The target is a DUF3828 domain-containing protein from Enterobacterales.

Target sequence: MRRLFLIAMIFTPLAHAEITAQQQAVKFYNWYIQQAADLKNPLASPNLSRYVESNTYSSLMKAYKADEIDVDYFTKVQNFDDKDWLQHISADKVITDPVCTNVYMTFGQADKKHVSTCFVKEKGEWKIRSVTDIQ

Starting minibinder: MLEEEFRRIRELIEKGEVNPKSPSTRLVLKKFEEGEKEGKTLKEILREIAKEILFTREQGVIGFYELYEEGLLSFSQARELIRLYREVKKEARQ

Backbone model:
Amino acid sequence: MRRLFLIAMIFTPLAHAEITAQQQAVKFYNWYIQQAADLKNPLASPNLSRYVESNTYSSLMKAYKADEIDVDYFTKVQNFDDKDWLQHISADKVITDPVCTNVYMTFGQADKKHVSTCFVKEKGEWKIRSVTDIQ
Amino acid sequence: MLEEEFRRIRELIEKGEVNPKSPSTRLVLKKFEEGEKEGKTLKEILREIAKEILFTREQGVIGFYELYEEGLLSFSQARELIRLYREVKKEARQ
Repeated sequence: MRRLFLIAMIFTPLAHAEITAQQQAVKFYNWYIQQAADLKNPLASPNLSRYVESNTYSSLMKAYKADEIDVDYFTKVQNFDDKDWLQHISADKVITDPVCTNVYMTFGQADKKHVSTCFVKEKGEWKIRSVTDIQ
Repeated sequence: MLEEEFRRIRELIEKGEVNPKSPSTRLVLKKFEEGEKEGKTLKEILREIAKEILFTREQGVIGFYELYEEGLLSFSQARELIRLYREVKKEARQ
């Protein structure tokens, strides 16, 4: 006699994954740089506020509305090579101090750009407090 | 006339002889192409560029300078475009 075995599909609930500041930095810069590469204005996107600490966001929007932004706040450049940067976004190291979790970012390969992005937790999520140009 | 230069640049891109790499250059070229199709004047095209913000409000300046660096515009052509672009931006603030 043949017995028919029903294989029950077991749905394991996805564990609540807490992303690191490094993972959030890569996620943010991939989105941000892709927006600019697509000729979209990421500063006009409501999605920006999900990544940026609230006081920094308010100050940035004030500068944006006043036409006071000469160099991009998050990348510290006025322009970039689309293909090179989109293929080469890396978080190199993380250095934590009493104020920030600083994620060191590199953009591009042919002509590299480096920034340090200060992350803080706001309402349990990693958000950008500031960005420092390191060449 | 500068429209003729932008038409020539667009033809080079279509032939694959020029590959603009940056958003600022692609924005400028897009707006000149659109303006030519719609019969816009140079100042009208520059106003459309000035409305676009990718990173900063200096997108037109960056785009025209890059076209000069690539050898697609002369220095005097890029300088005149930048001068007129800034004039148009100043007028729009009033």

All structures and binding outcomes here are computed predictions rather than measurements.

## Variant 1

What is the expected affinity change for E36K/E58M?

Result: A decrease, with no reliable binding pose. Binder Glu36, in helix 2, and Glu58, in helix 4, make no steady target contact, so the contacts do not explain it. The starting design remains the incumbent, the best so far.

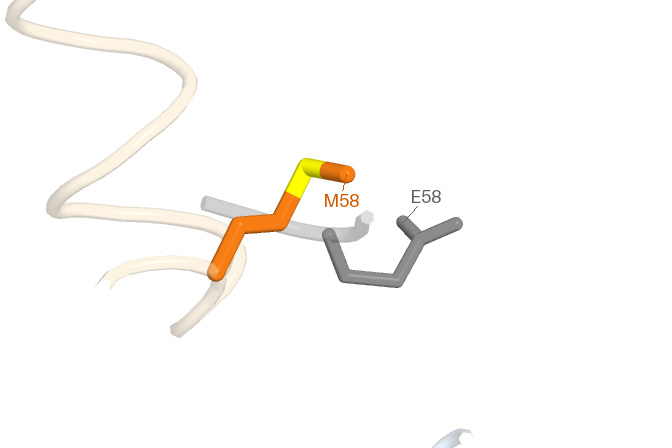
E58M, with no target residue near enough to draw; close-ups show old side chains gray, new ones orange and target residues blue. These views use one predicted model apiece and draw its polar contacts as dashes; the text follows the consensus of the predictions, so the two can differ.

## Variant 2

Is L54Q/F55L predicted to bind more strongly, more weakly or the same?

Result: More weakly. In the incumbent, loop residue Leu54 rests against target Leu39, while Phe55 nestles among target Tyr32, Ala36, Asp72, Val77, Gln78 and Phe80. A polar glutamine and the loss of the aromatic ring may both erode this packing.

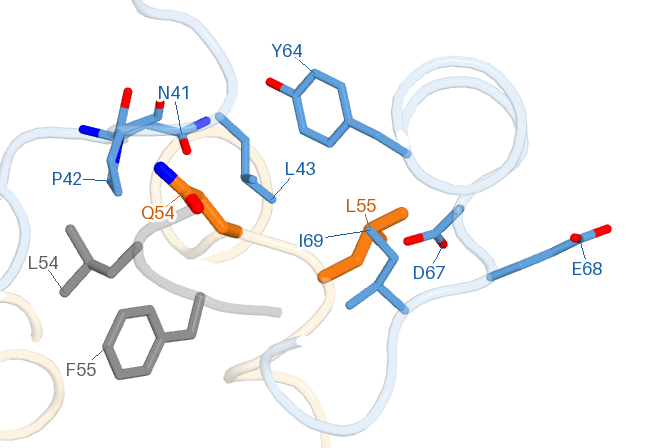
L54Q/F55L overlaid on the incumbent's pose, near target Asn41, Pro42, Leu43 and Tyr64.

## Variant 3

Is S24T/R26A a better predicted binder than the incumbent?

Result: No, a poorer one. From helix 2, Ser24 hydrogen-bonds to target Asn79. Arg26 forms a salt bridge with target Asp82, hydrogen-bonds to the Ala37 backbone and touches Leu39. Threonine keeps a hydroxyl, but alanine has neither arginine's charge nor its reach, making it the likelier cause.

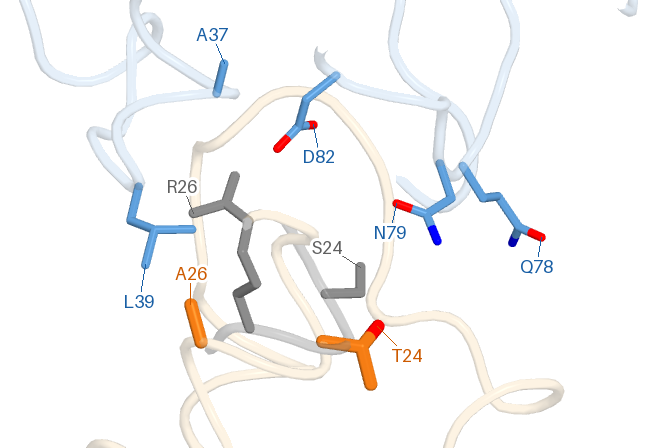
S24T/R26A overlaid on the incumbent's pose, near target Ala37, Leu39, Asn79 and Asp82.

## Variant 4

Does L54I/R93K make the modelled binder less sticky toward the target?

Result: Yes, less sticky. Leu54 meets target Leu39, and Arg93, near the binder's C-terminus, pairs with target Asp67. The mutations preserve hydrophobicity and charge, so perhaps shape matters: isoleucine branches nearer the backbone, and lysine lacks arginine's broad hydrogen-bonding tip.

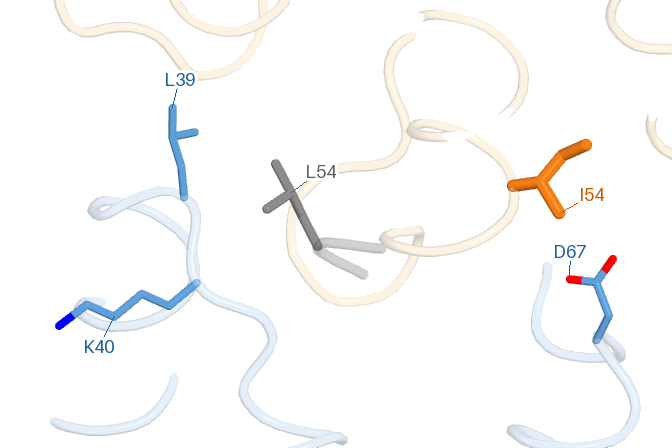
L54I overlaid on the incumbent's pose, near target Leu39, Lys40 and Asp67.

## Variant 5

How is affinity expected to change with L54R/T56D?

Result: It falls. Arginine puts a charge where Leu54 touches hydrophobic target Leu39. Binder Thr56, in the same loop, lies against target Asp70 and Val71, where an aspartate would face a like charge. Either mismatch could be responsible.

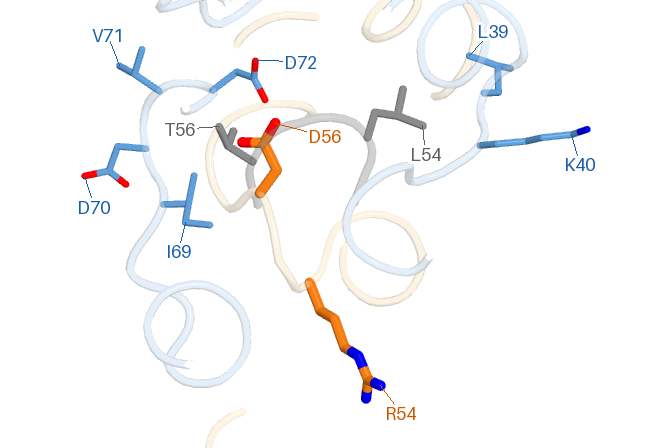
L54R/T56D overlaid on the incumbent's pose, near target Leu39, Lys40, Asp70 and Val71.

## Variant 6

Where does the prediction place K21Y/R57Q: stronger, weaker or unchanged?

Result: Weaker. Both binder residues sit in loops beside target aspartates: Lys21 touches Asp81 and shares a backbone hydrogen bond with Asp82, while Arg57 touches Asp67. Removing positive charge plausibly weakens attraction to these acidic patches.

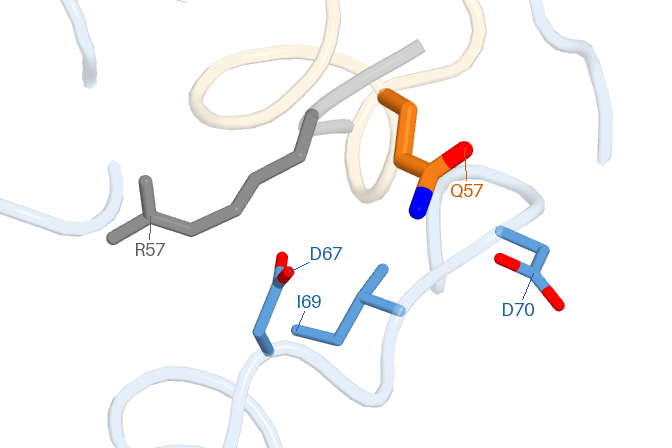
R57Q overlaid on the incumbent's pose, near target Asp67, Ile69 and Asp70.

## Variant 7

Is S22I/R26K expected to bind better than the incumbent?

Result: No, worse. Binder Ser22, just before helix 2, hydrogen-bonds to target Asn79, which isoleucine's side chain cannot do. Lysine keeps Arg26's charge but may struggle to engage target Asp82 and the Ala37 backbone together.

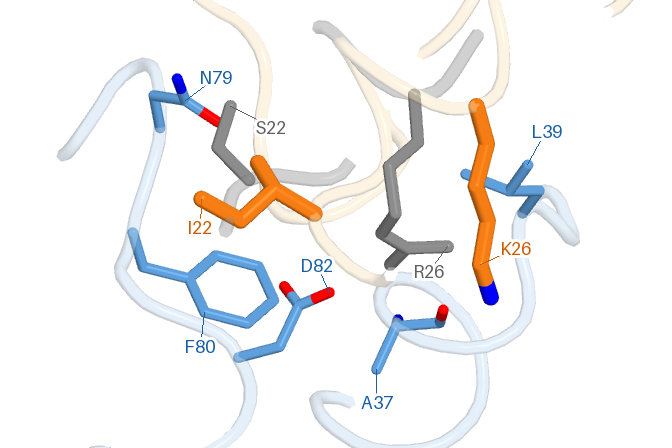
S22I/R26K overlaid on the incumbent's pose, near target Ala37, Asn79 and Asp82.

## Variant 8

With I53G/F55P, does predicted stickiness drop?

Result: Yes, it drops. Binder Ile53 leans on target Tyr64 and hydrogen-bonds through its backbone to Asn41. Glycine removes that side chain, while proline replaces Phe55's extensively packed ring and constrains the backbone. The loop probably loses both shape and hydrophobic surface.

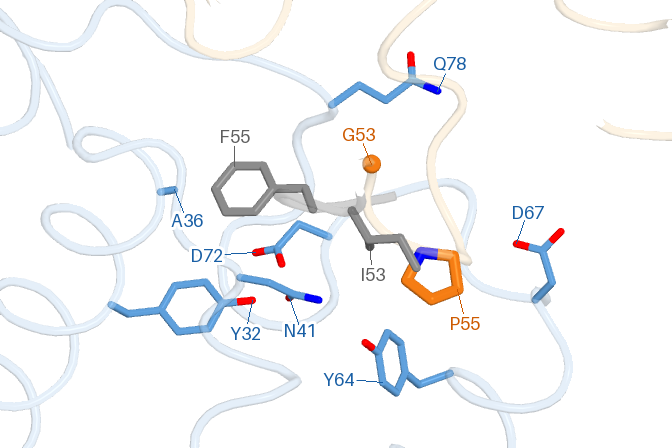
I53G/F55P overlaid on the incumbent's pose, near target Tyr32, Ala36, Asn41 and Tyr64.

## Variant 9

What affinity change is expected from E36K/L81F?

Result: A decrease. Neither binder Glu36 nor Leu81, in helix 5, steadily touches the target, so the contacts offer no explanation. Like the preceding variants, this one yields no dependable pose and is set aside.

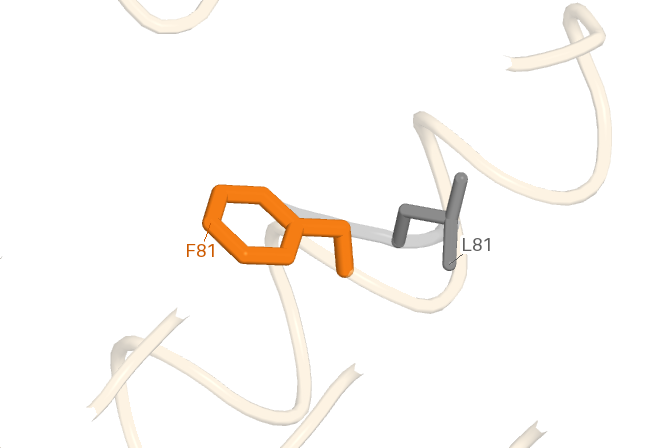
L81F overlaid on the incumbent's pose, with no target residue near enough to draw.

## Variant 10

Is E36K/G63A a stronger, weaker or unchanged binder in the prediction?

Result: Stronger, by a large margin. Neither position steadily contacts the target, before or after, but the interface shifts elsewhere. Binder Glu17 gains a backbone-to-backbone hydrogen bond with target Gln78, Val18 settles against that glutamine, and Asn19's backbone bonds to target Asn79. Lost are Lys21's backbone bond to target Asp82, Pro23's packing on target Phe80 and Arg26's bond to target Ala37.

Alanine favors helices more than glycine does, so Ala63 may steady helix 4. E36K also appears in two variants predicted to be weaker, which hints at G63A, but neither mutation is tested alone. Both carry forward in the new incumbent.

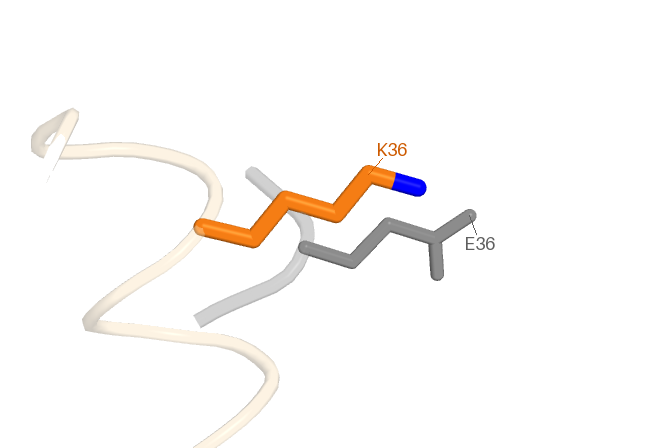
E36K, with no target residue near enough to draw.

## Variant 11

Is E58M/E66Q a better predicted binder than the incumbent?

Result: Yes, the better binder. In the incumbent, neither of these helix 4 glutamates holds a steady target contact; now Met58 grazes target Gln78 and Gln66 grazes Asn79. Binder Phe55 gains packing against target Pro42 and Leu43, Glu52 takes over Ile53's backbone bond to target Asn41, and Leu54 leaves target Leu39 and Lys40.

Shedding negative charge may suit this aspartate-rich surface. Yet E58M is also part of the weaker first variant, so partner mutations or background seem to matter, and neither change earns sole credit. Both join the incumbent.

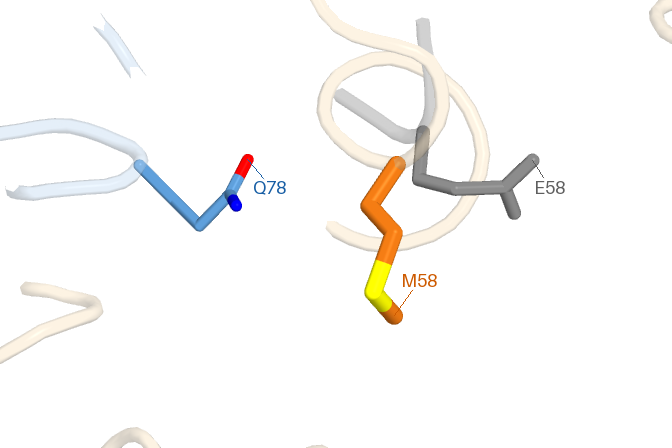
E58M beside target Gln78.

## Variant 12

Does N19D/F55P leave the modelled binder less sticky?

Result: Yes, much less. Binder loop residue Asn19 bonds through its backbone to target Asn79 and touches Phe80 and Asp81, the last of which could repel an aspartate. Phe55 now lies among target Pro42, Leu43, Tyr64 and Asp72, a space proline is unlikely to fill.

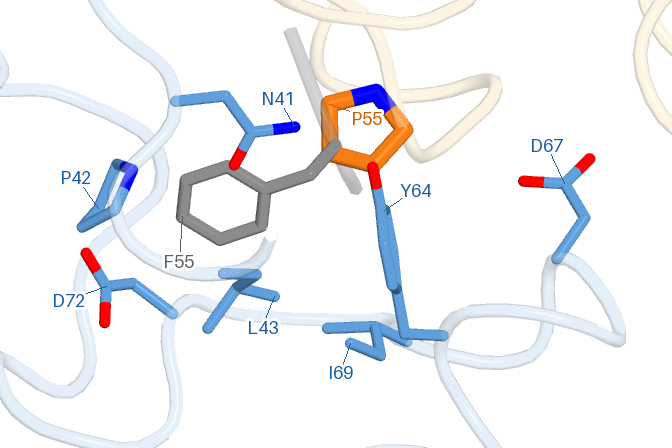
F55P overlaid on the incumbent's pose, near target Pro42, Leu43, Tyr64 and Asp72.

## Variant 13

What is the expected effect of K30R/R57W on affinity?

Result: A large decrease. Lys30, in helix 2, only brushes target Leu39. Arg57 touches target Asp67, shares a backbone hydrogen bond with Ile69 and forms a salt bridge with Asp70. Bulky, neutral tryptophan cannot keep that bridge and seems the likelier cause.

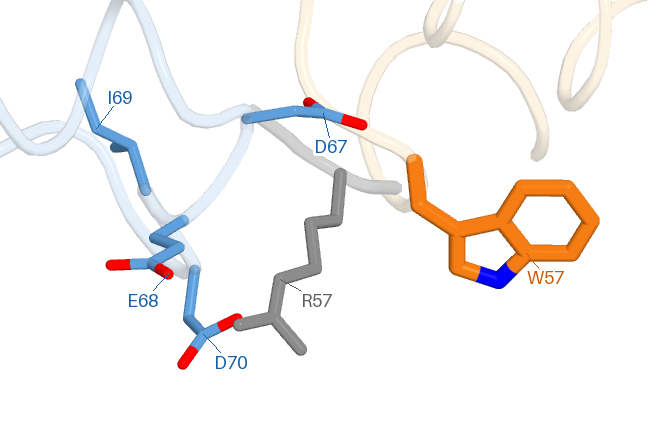
R57W overlaid on the incumbent's pose, near target Asp67, Glu68, Ile69 and Asp70.

## Variant 14

Should we expect stronger, weaker or unchanged binding from N19D/I53G?

Result: Far weaker. Aspartate again brings negative charge toward target Asp81, while glycine removes Ile53's packing, now against target Ala36, and may loosen the loop. Each mutation has appeared in another weaker variant, but never alone.

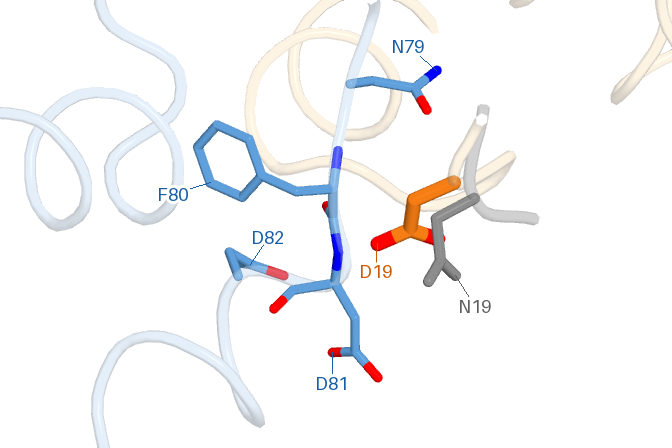
N19D overlaid on the incumbent's pose, near target Asn79, Phe80, Asp81 and Asp82.

## Variant 15

Does T56S/Q59H outdo the incumbent in predicted binding?

Result: No, it is far poorer. Binder Thr56 fits against target Ile69, Asp70 and Val71 and hydrogen-bonds to Gln78, whose backbone also bonds to Gln59 in helix 4. Serine gives up a methyl group, and histidine may not reproduce glutamine's bonding geometry.

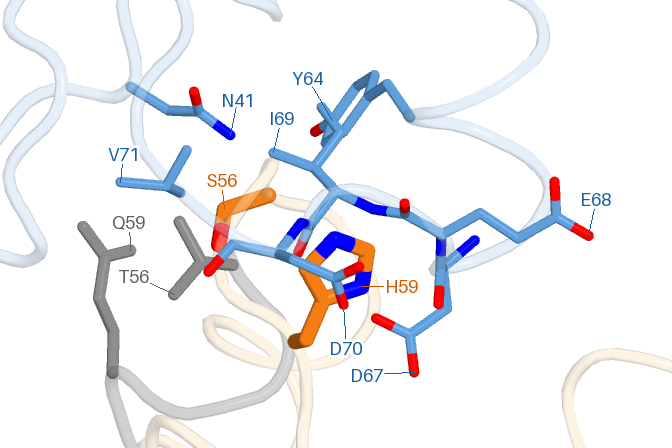
T56S/Q59H overlaid on the incumbent's pose, near target Ile69, Asp70 and Val71.

## Variant 16

Is K21D/I62N predicted to be less sticky toward the target?

Result: Yes, by a wide margin. K21D reverses the charge beside target Asp81, and I62N swaps helix 4's hydrophobic contact with target Gln78 for a polar amide. Both plausibly cost binding. As with every variant since E58M/E66Q, no trustworthy pose emerges and the incumbent stays.

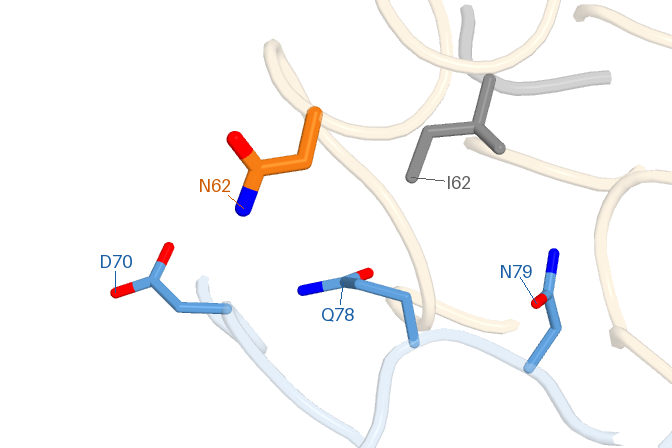
I62N overlaid on the incumbent's pose, near target Asp70, Gln78 and Asn79.

## What the target wants

The best design carries E36K/E58M/G63A/E66Q. It has a confidently modelled interface and far stronger predicted binding than the start.

Final sequence: MLEEEFRRIRELIEKGEVNPKSPSTRLVLKKFEEGKKEGKTLKEILREIAKEILFTRMQGVIAFYQLYEEGLLSFSQARELIRLYREVKKEARQ

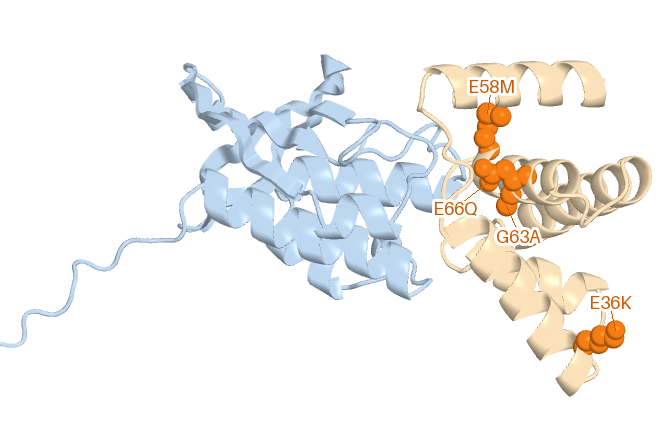
The final complex, with the target pale blue, the binder pale orange and the mutated side chains as orange spheres.

Mutations come in pairs, so preferences at single positions are inferences. The predictions favor a binder loop with hydrophobic Ile53 against target Ala36, aromatic Phe55 against target Pro42, Leu43 and Tyr64, and Thr56 against target Ile69 to Val71.

They also favor positive side chains facing the target's aspartates: Lys21 by Asp81, Arg26 by Asp82, Arg57 by Asp70, and Lys89 and Arg93 by Asp67. Target Gln78 and Asn79 take hydrogen bonds from the backbone of binder Glu17 and Asn19 and from polar Ser22, Thr56 and Gln59, with binder Val18 and Ile62 supplying hydrophobic packing.

The predictions argue against acidic residues at binder positions 19, 21 and 56, glycine or proline at 53 and 55, and even conservative swaps at established contacts. The predicted gains come from positions with no steady target contact, in variants that remove negative charge and, in one case, replace a helical glycine with alanine.